The target is a PaaI family thioesterase from Halobacteria.

Target sequence: MEEYFETMPFLNRIGIEEATVKDGVAEFRVPYEEGITNHTVVHGGVMATLVDATVAGAIHSDAEATLDEMEPLTINMDVNYHAPVTEGEIVARAELVQRGGTIAVGEAEIHNEGELAVSGRATYFQKWE

Starting minibinder sequence: SNEPTTDSMELESKGGIIDVDAVMKPHGEITLQTRPPPGVIVTAEDVLRAYHIMSARLRALAQ

All structures and binding effects described here are computed, and only experiments could confirm them.

What does Leu32Gln do to the starting binder, the first parent sequence? Leu32, in the binder's third strand, shares a backbone hydrogen bond with target Ala19. The mutant ranks worse and cannot be placed reliably on the target. Glutamine could make the same backbone bond, so the nonpolar leucine side chain probably matters in its own right.

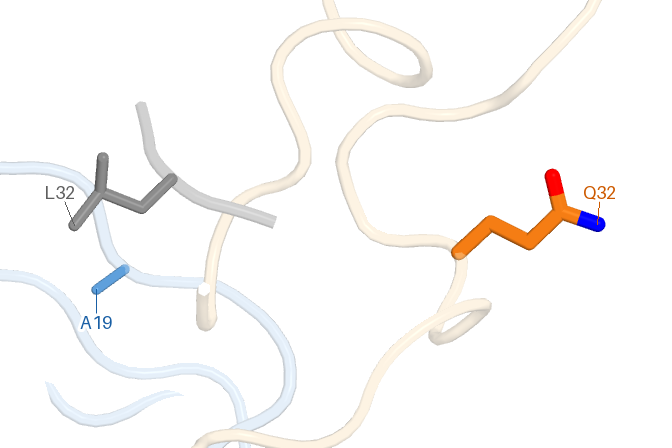
Leu32Gln overlaid on the parent's pose near target Ala19, with the old side chain gray, the new one orange and the target blue. In every panel, a dashed line is a polar contact in that particular model; the description keeps to bonds found in a majority of the models.

How does Leu48Lys fare in the binder's first helix, where leucine rests against target Gly57 and His60? Predicted affinity is lower, and no clear binding arrangement emerges. Burying a charge against the target's helix is a likely cost.

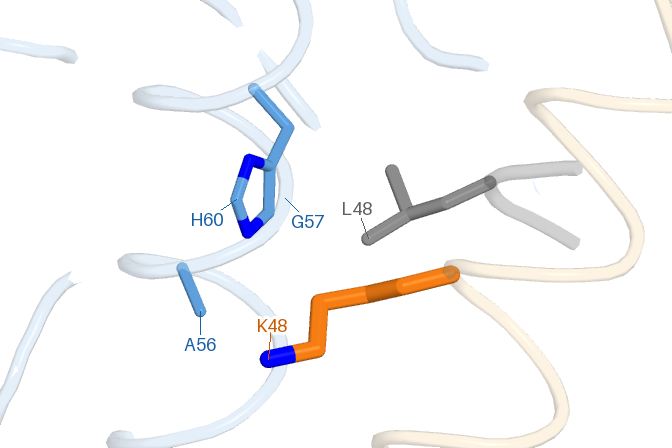
Leu48Lys beside target Ala56, Gly57 and His60.

What about Leu32Met + Glu45Asp? Binder Leu32 pairs with target Ala19, while Glu45, in the binder's helix, has no consistent partner. The mutant scores below the parent sequence, and its position on the target is uncertain. Both substitutions preserve chemical character, which suggests that side-chain shape matters, though either could be responsible.

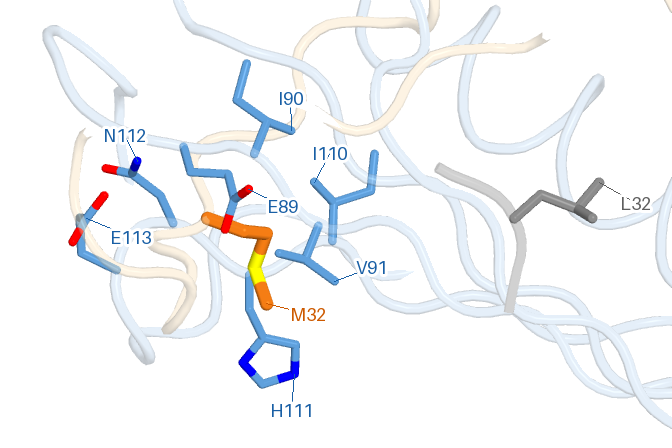
Leu32Met superimposed on the parent's pose, with target residues including Glu89, Ile90, Val91 and Ile110.

What follows from Thr31Lys + Leu48Asp? Binder Thr31 lies against target Glu18 and hydrogen-bonds to Thr20, and binder Leu48 meets target Gly57 and His60. The calculation disfavors the pair and finds no dependable complex. A charge at position 48 may again be the trouble, but its effect cannot be separated from the loss of the threonine.

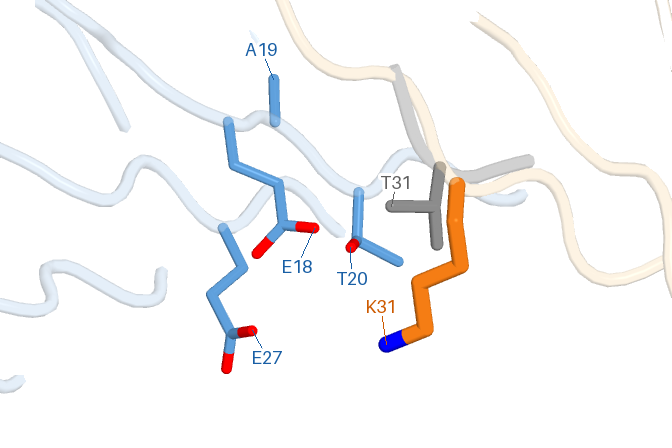
Thr31Lys overlaid on the parent's pose near target Glu18, Ala19, Thr20 and Glu27.

Does His27Phe matter, given that this binder loop histidine only grazes target Lys22? The modelled interaction gets weaker, with no well-defined placement. So light a contact explains little, although a polar residue may suit the neighborhood of a lysine better.

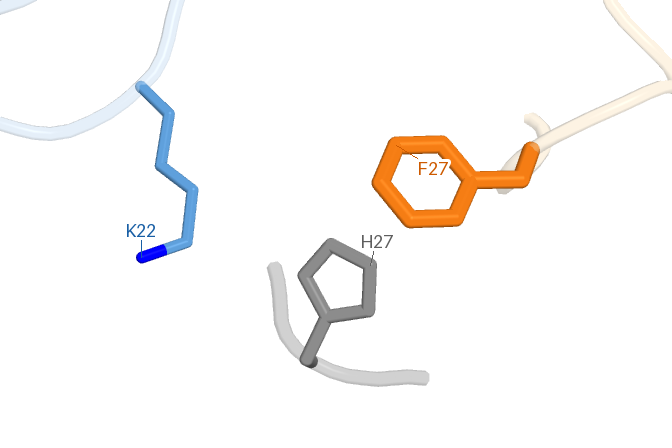
His27Phe set onto the parent's pose beside target Lys22.

How does the binder's third strand respond to Glu29Leu + Thr31Trp? Glu29 touches target Thr20, while Thr31 hydrogen-bonds to that same residue and contacts target Glu18. This mutant ranks worse, and its binding geometry is unresolved. Two hydrophobic side chains may be a poor match for this polar face of the target's strand.

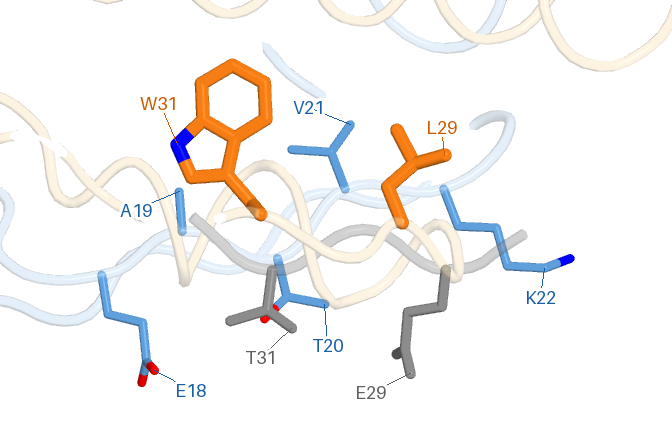
Glu29Leu + Thr31Trp overlaid on the parent's pose along target residues Glu18 to Lys22.

What happens with Gln33Arg + Ser55Arg? Gln33, in the binder's third strand, brushes target Glu17 and Glu18, and Ser55, in its helix, makes no lasting contact. Predicted affinity is higher, and this mutant becomes the parent sequence. Arg33 forms a salt bridge with target Glu18, and Arg55 lies against target Glu64. Binder Arg59 also gains a salt bridge to Glu64, and binder Leu48 reaches target Leu67. Positive charge plausibly complements these acidic patches, though neither arginine can take the credit alone.

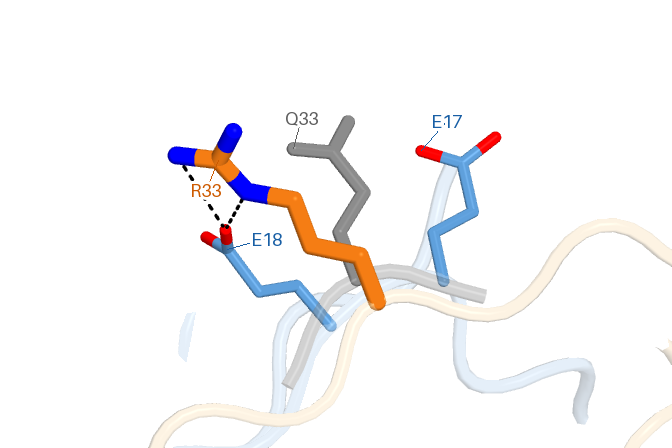
Gln33Arg beside target Glu17 and Glu18.

What does Ala44Gly + Arg55Ile do to the binder's helix? Ala44 lightly touches target Ile16, Phe28 and Ala53, and Arg55 contacts target Glu64. The mutant scores far below the parent sequence and has no reliable placement. Glycine may loosen the helix, while isoleucine removes a positive charge near an acidic surface.

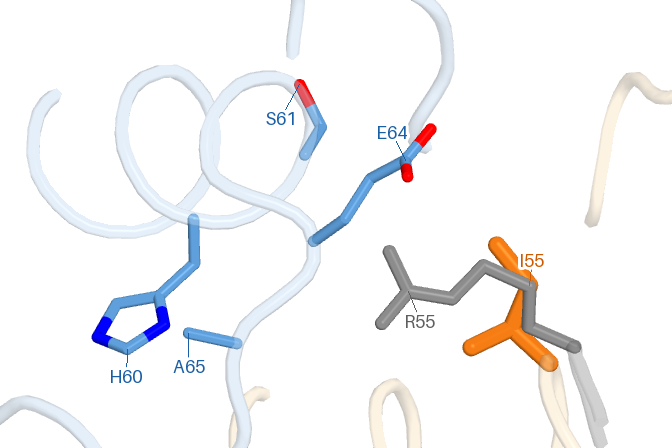
Arg55Ile with target His60, Ser61, Glu64 and Ala65.

How does Leu32Phe compare with the leucine that pairs with target Ala19? It ranks worse, and the model settles on no convincing complex. Since glutamine also lost ground, hydrophobicity alone seems insufficient here, and leucine's size and shape probably count too.

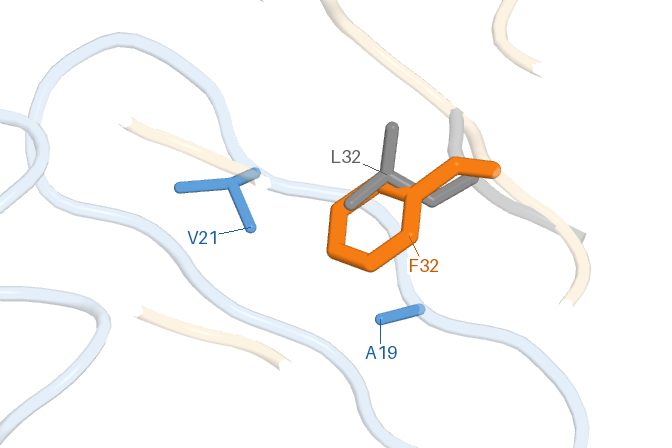
Leu32Phe near target Ala19 and Val21.

What is the effect of Ile30Phe + Arg49Leu? Binder Ile30 shares a backbone hydrogen bond with target Val21, and Arg49, in the binder's helix, just reaches target Leu67. Predicted affinity is much lower, with no trustworthy contacts to inspect. An aromatic ring might disturb the strand pairing, but the lost arginine could also contribute.

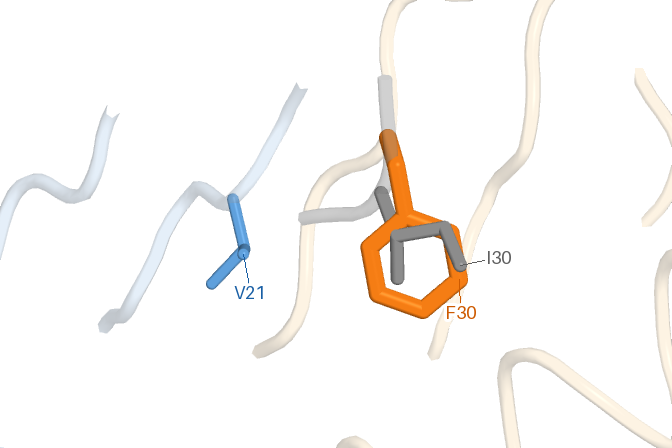
Ile30Phe superimposed on the parent's pose beside target Val21.

What comes of Glu29Ser, where the binder's glutamate lies across target Thr20 and Lys22? The modelled interaction gets weaker. Serine keeps the contact with Lys22 but loses Thr20, suggesting that glutamate's reach, and perhaps its negative charge, is useful.

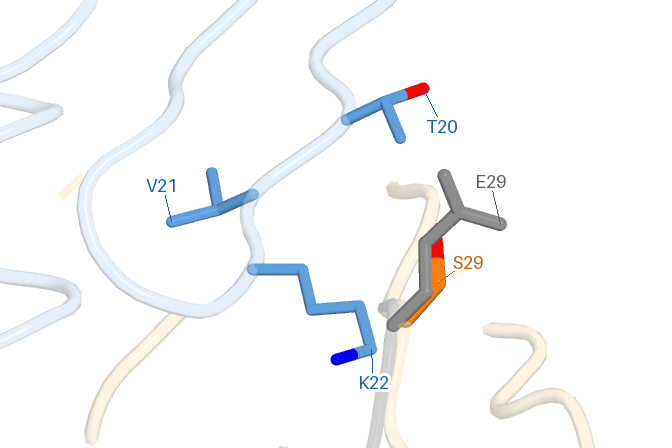
Glu29Ser alongside target Thr20, Val21 and Lys22.

And His27Asp, at the binder loop position that skims target Lys22? This mutant scores above the parent sequence and replaces it. Asp27 makes fuller contact with the lysine. Attraction between opposite charges is a likely reason, and one that the phenylalanine tried here could not offer.

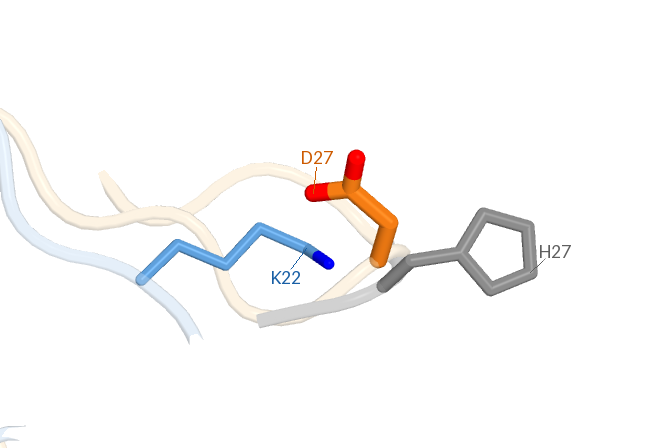
His27Asp beside target Lys22.

Does Val23Thr affect the ranking? This valine, in the binder's second strand, has no regular contact with the target. The mutant ranks about the same and is not carried forward. Threonine finds no partner either, consistent with a position outside the interface.

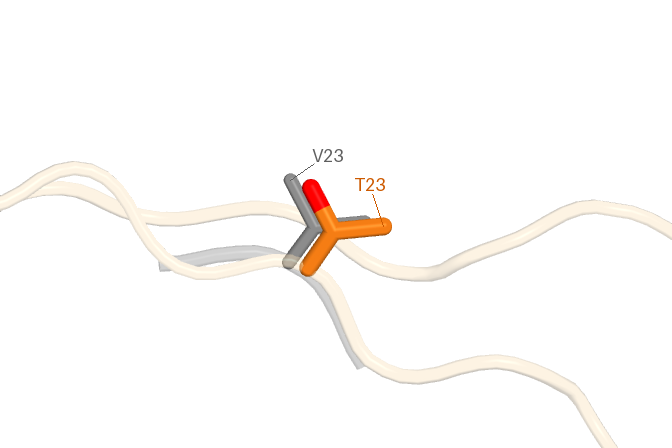
Val23Thr, with no target residue close enough to draw.

How does His52Arg fare? This histidine in the binder's helix contacts target His60 and Thr66, and hydrogen-bonds to target His60 and the backbone of Ala65. Predicted affinity is essentially unchanged, so the histidine stays. Arg52 leans on target Leu67, binder Leu48 loses its own contact there, and binder Asp27 gains a salt bridge to target Lys22. The gains and losses may simply cancel.

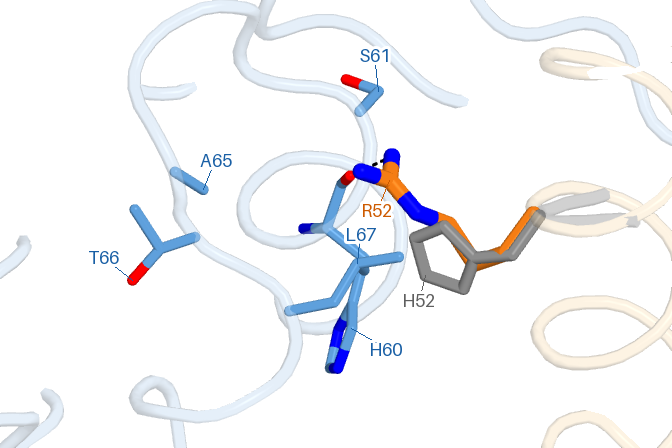
His52Arg among target His60, Ser61, Ala65, Thr66 and Leu67.

What does Thr43Tyr + Val47Trp bring? Thr43, in a binder loop, grazes target Asn12, Ile14 and Ile16, while Val47, in the binder's helix, sits against target Ile16 and Phe28. The calculation strongly disfavors this mutant and cannot position it with confidence. Tryptophan may overfill a space that valine already occupies, though the tyrosine also adds bulk.

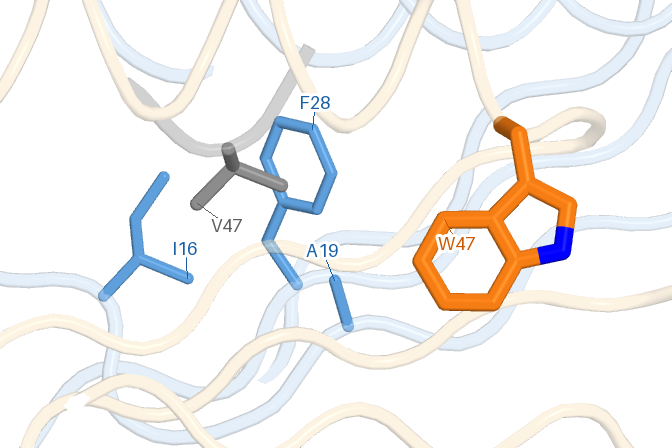
Val47Trp overlaid on the parent's pose near target Ile16, Ala19 and Phe28.

What about Thr34Phe in the binder's third strand? The threonine side chain hydrogen-bonds to the backbone of target Ile16 and Glu17, and its own backbone pairs with Glu17. The mutant ranks better and becomes the parent sequence. Phe34 keeps the backbone bond and rests against Glu17, while binder Val42 gains contact with target Ile16. The added packing apparently outweighs the lost side-chain hydrogen bonds.

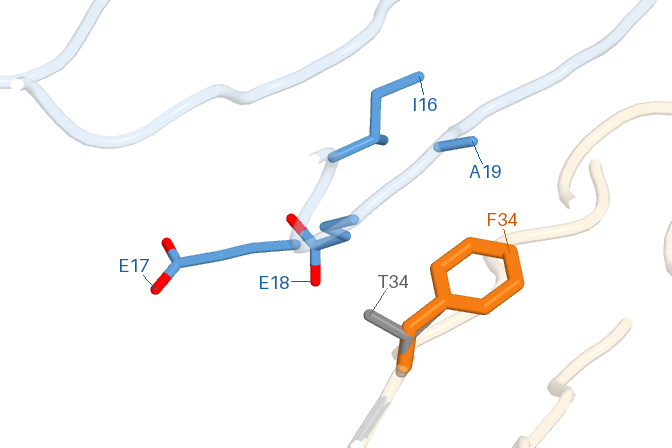
Thr34Phe next to target Ile16, Glu17, Glu18 and Ala19.

How does the binder's helix take Ala44Trp + Leu48Ile? Ala44 scarcely reaches target Ile16 and Ala53, and Leu48 contacts target His60 and Leu67. The modelled interaction gets stronger, and both substitutions are kept. Trp44 nestles among target Phe28, Ala53, Ala56, Gly57, Leu67 and Pro72, and Ile48 meets target Gly57, His60, Ser61 and Leu67. Elsewhere, binder Asp27 trades packing against target Lys22 for a salt bridge and a backbone hydrogen bond, binder Val47 reaches target Ala19, and binder His52 leaves target Thr66. Filling a largely nonpolar hollow with tryptophan is an appealing explanation, but neither substitution is tested alone.

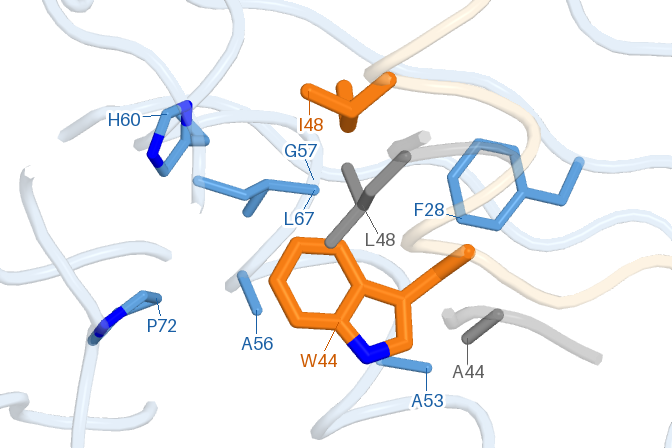
Ala44Trp + Leu48Ile with target Phe28, Ala53, Ala56, Gly57, His60, Leu67 and Pro72.

What does Leu32Arg do at the backbone pairing with target Ala19? It scores far below the parent sequence, leaving no credible bound arrangement. A long, charged side chain probably fits poorly in a place that seems suited to leucine's shape and nonpolar character.

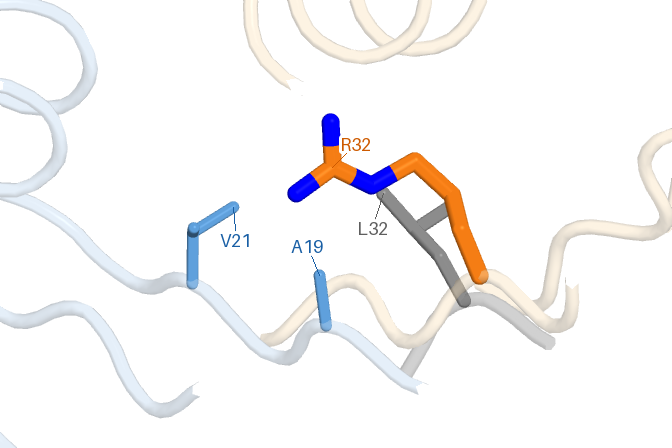
Leu32Arg near target Ala19 and Val21.

How does Val42Leu compare, when this binder loop valine both touches target Ile16 and shares a backbone hydrogen bond with it? Predicted affinity is lower. Leucine keeps the contact but loses the bond. Binder Phe34 and Trp44 lose packing against target Glu17 and Gly57, respectively, and binder Asp27 exchanges its backbone bond to target Lys22 for packing. New hydrogen bonds from binder Trp44 and Tyr51 to the target backbone at Ala53 and Ser61 do not appear to compensate. The longer side chain may nudge the loop out of alignment.

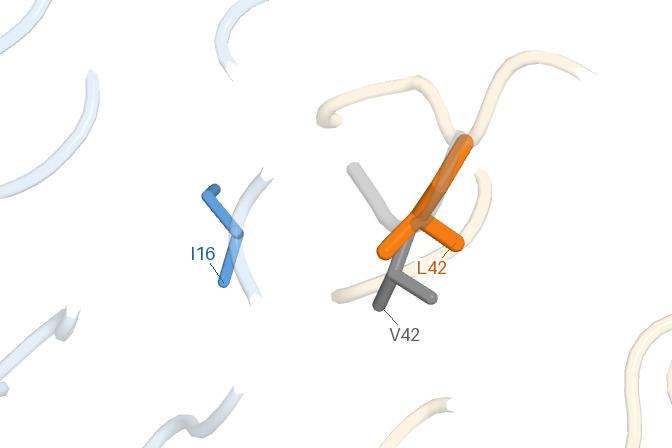
Val42Leu beside target Ile16.

Which design comes out best overall? It carries His27Asp + Gln33Arg + Thr34Phe + Ala44Trp + Leu48Ile + Ser55Arg, ranks far better than the start and has a confidently predicted interface.

Final sequence: SNEPTTDSMELESKGGIIDVDAVMKPDGEITLRFRPPPGVIVTWEDVIRAYHIMRARLRALAQ

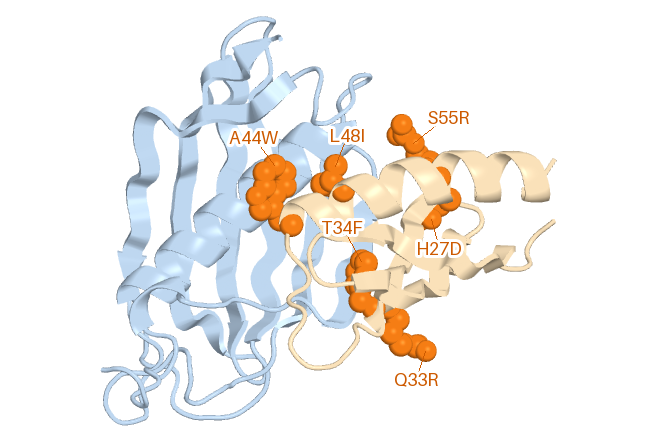
The whole final complex, with the target pale blue, the binder pale orange and the side chains that differ from the start as orange spheres.

What, then, does this target want from a binder? The predictions favor backbone pairing of binder Ile30, Leu32 and Phe34 with target Val21, Ala19 and Glu17, extended by binder Val42 against target Ile16. Leucine is preferred at position 32, an aromatic ring over threonine at 34, and valine over leucine at 42. In the binder's helix, they favor a large aromatic at 44 together with branched nonpolar residues at 47 and 48, covering the patch around target Phe28, Gly57 and Leu67.

Around this core, the predictions favor polar and complementary side chains: binder Asp27 and Glu29 beside target Lys22, and binder Thr31 bonded to target Thr20. Arginines at binder positions 33 and 55 are favored as a pair, although their contacts shift. In the final model Arg33 is not among the main contacts, and Arg55 and Arg59 form salt bridges with target Asp23.

The calculation disfavors glutamine, phenylalanine or arginine at binder position 32, lysine at 48, phenylalanine at 27 and serine at 29. Aromatic bulk at 30, 31, 43 or 47, glycine at 44 and aspartate at 48 also look best avoided, though that evidence comes only from paired substitutions.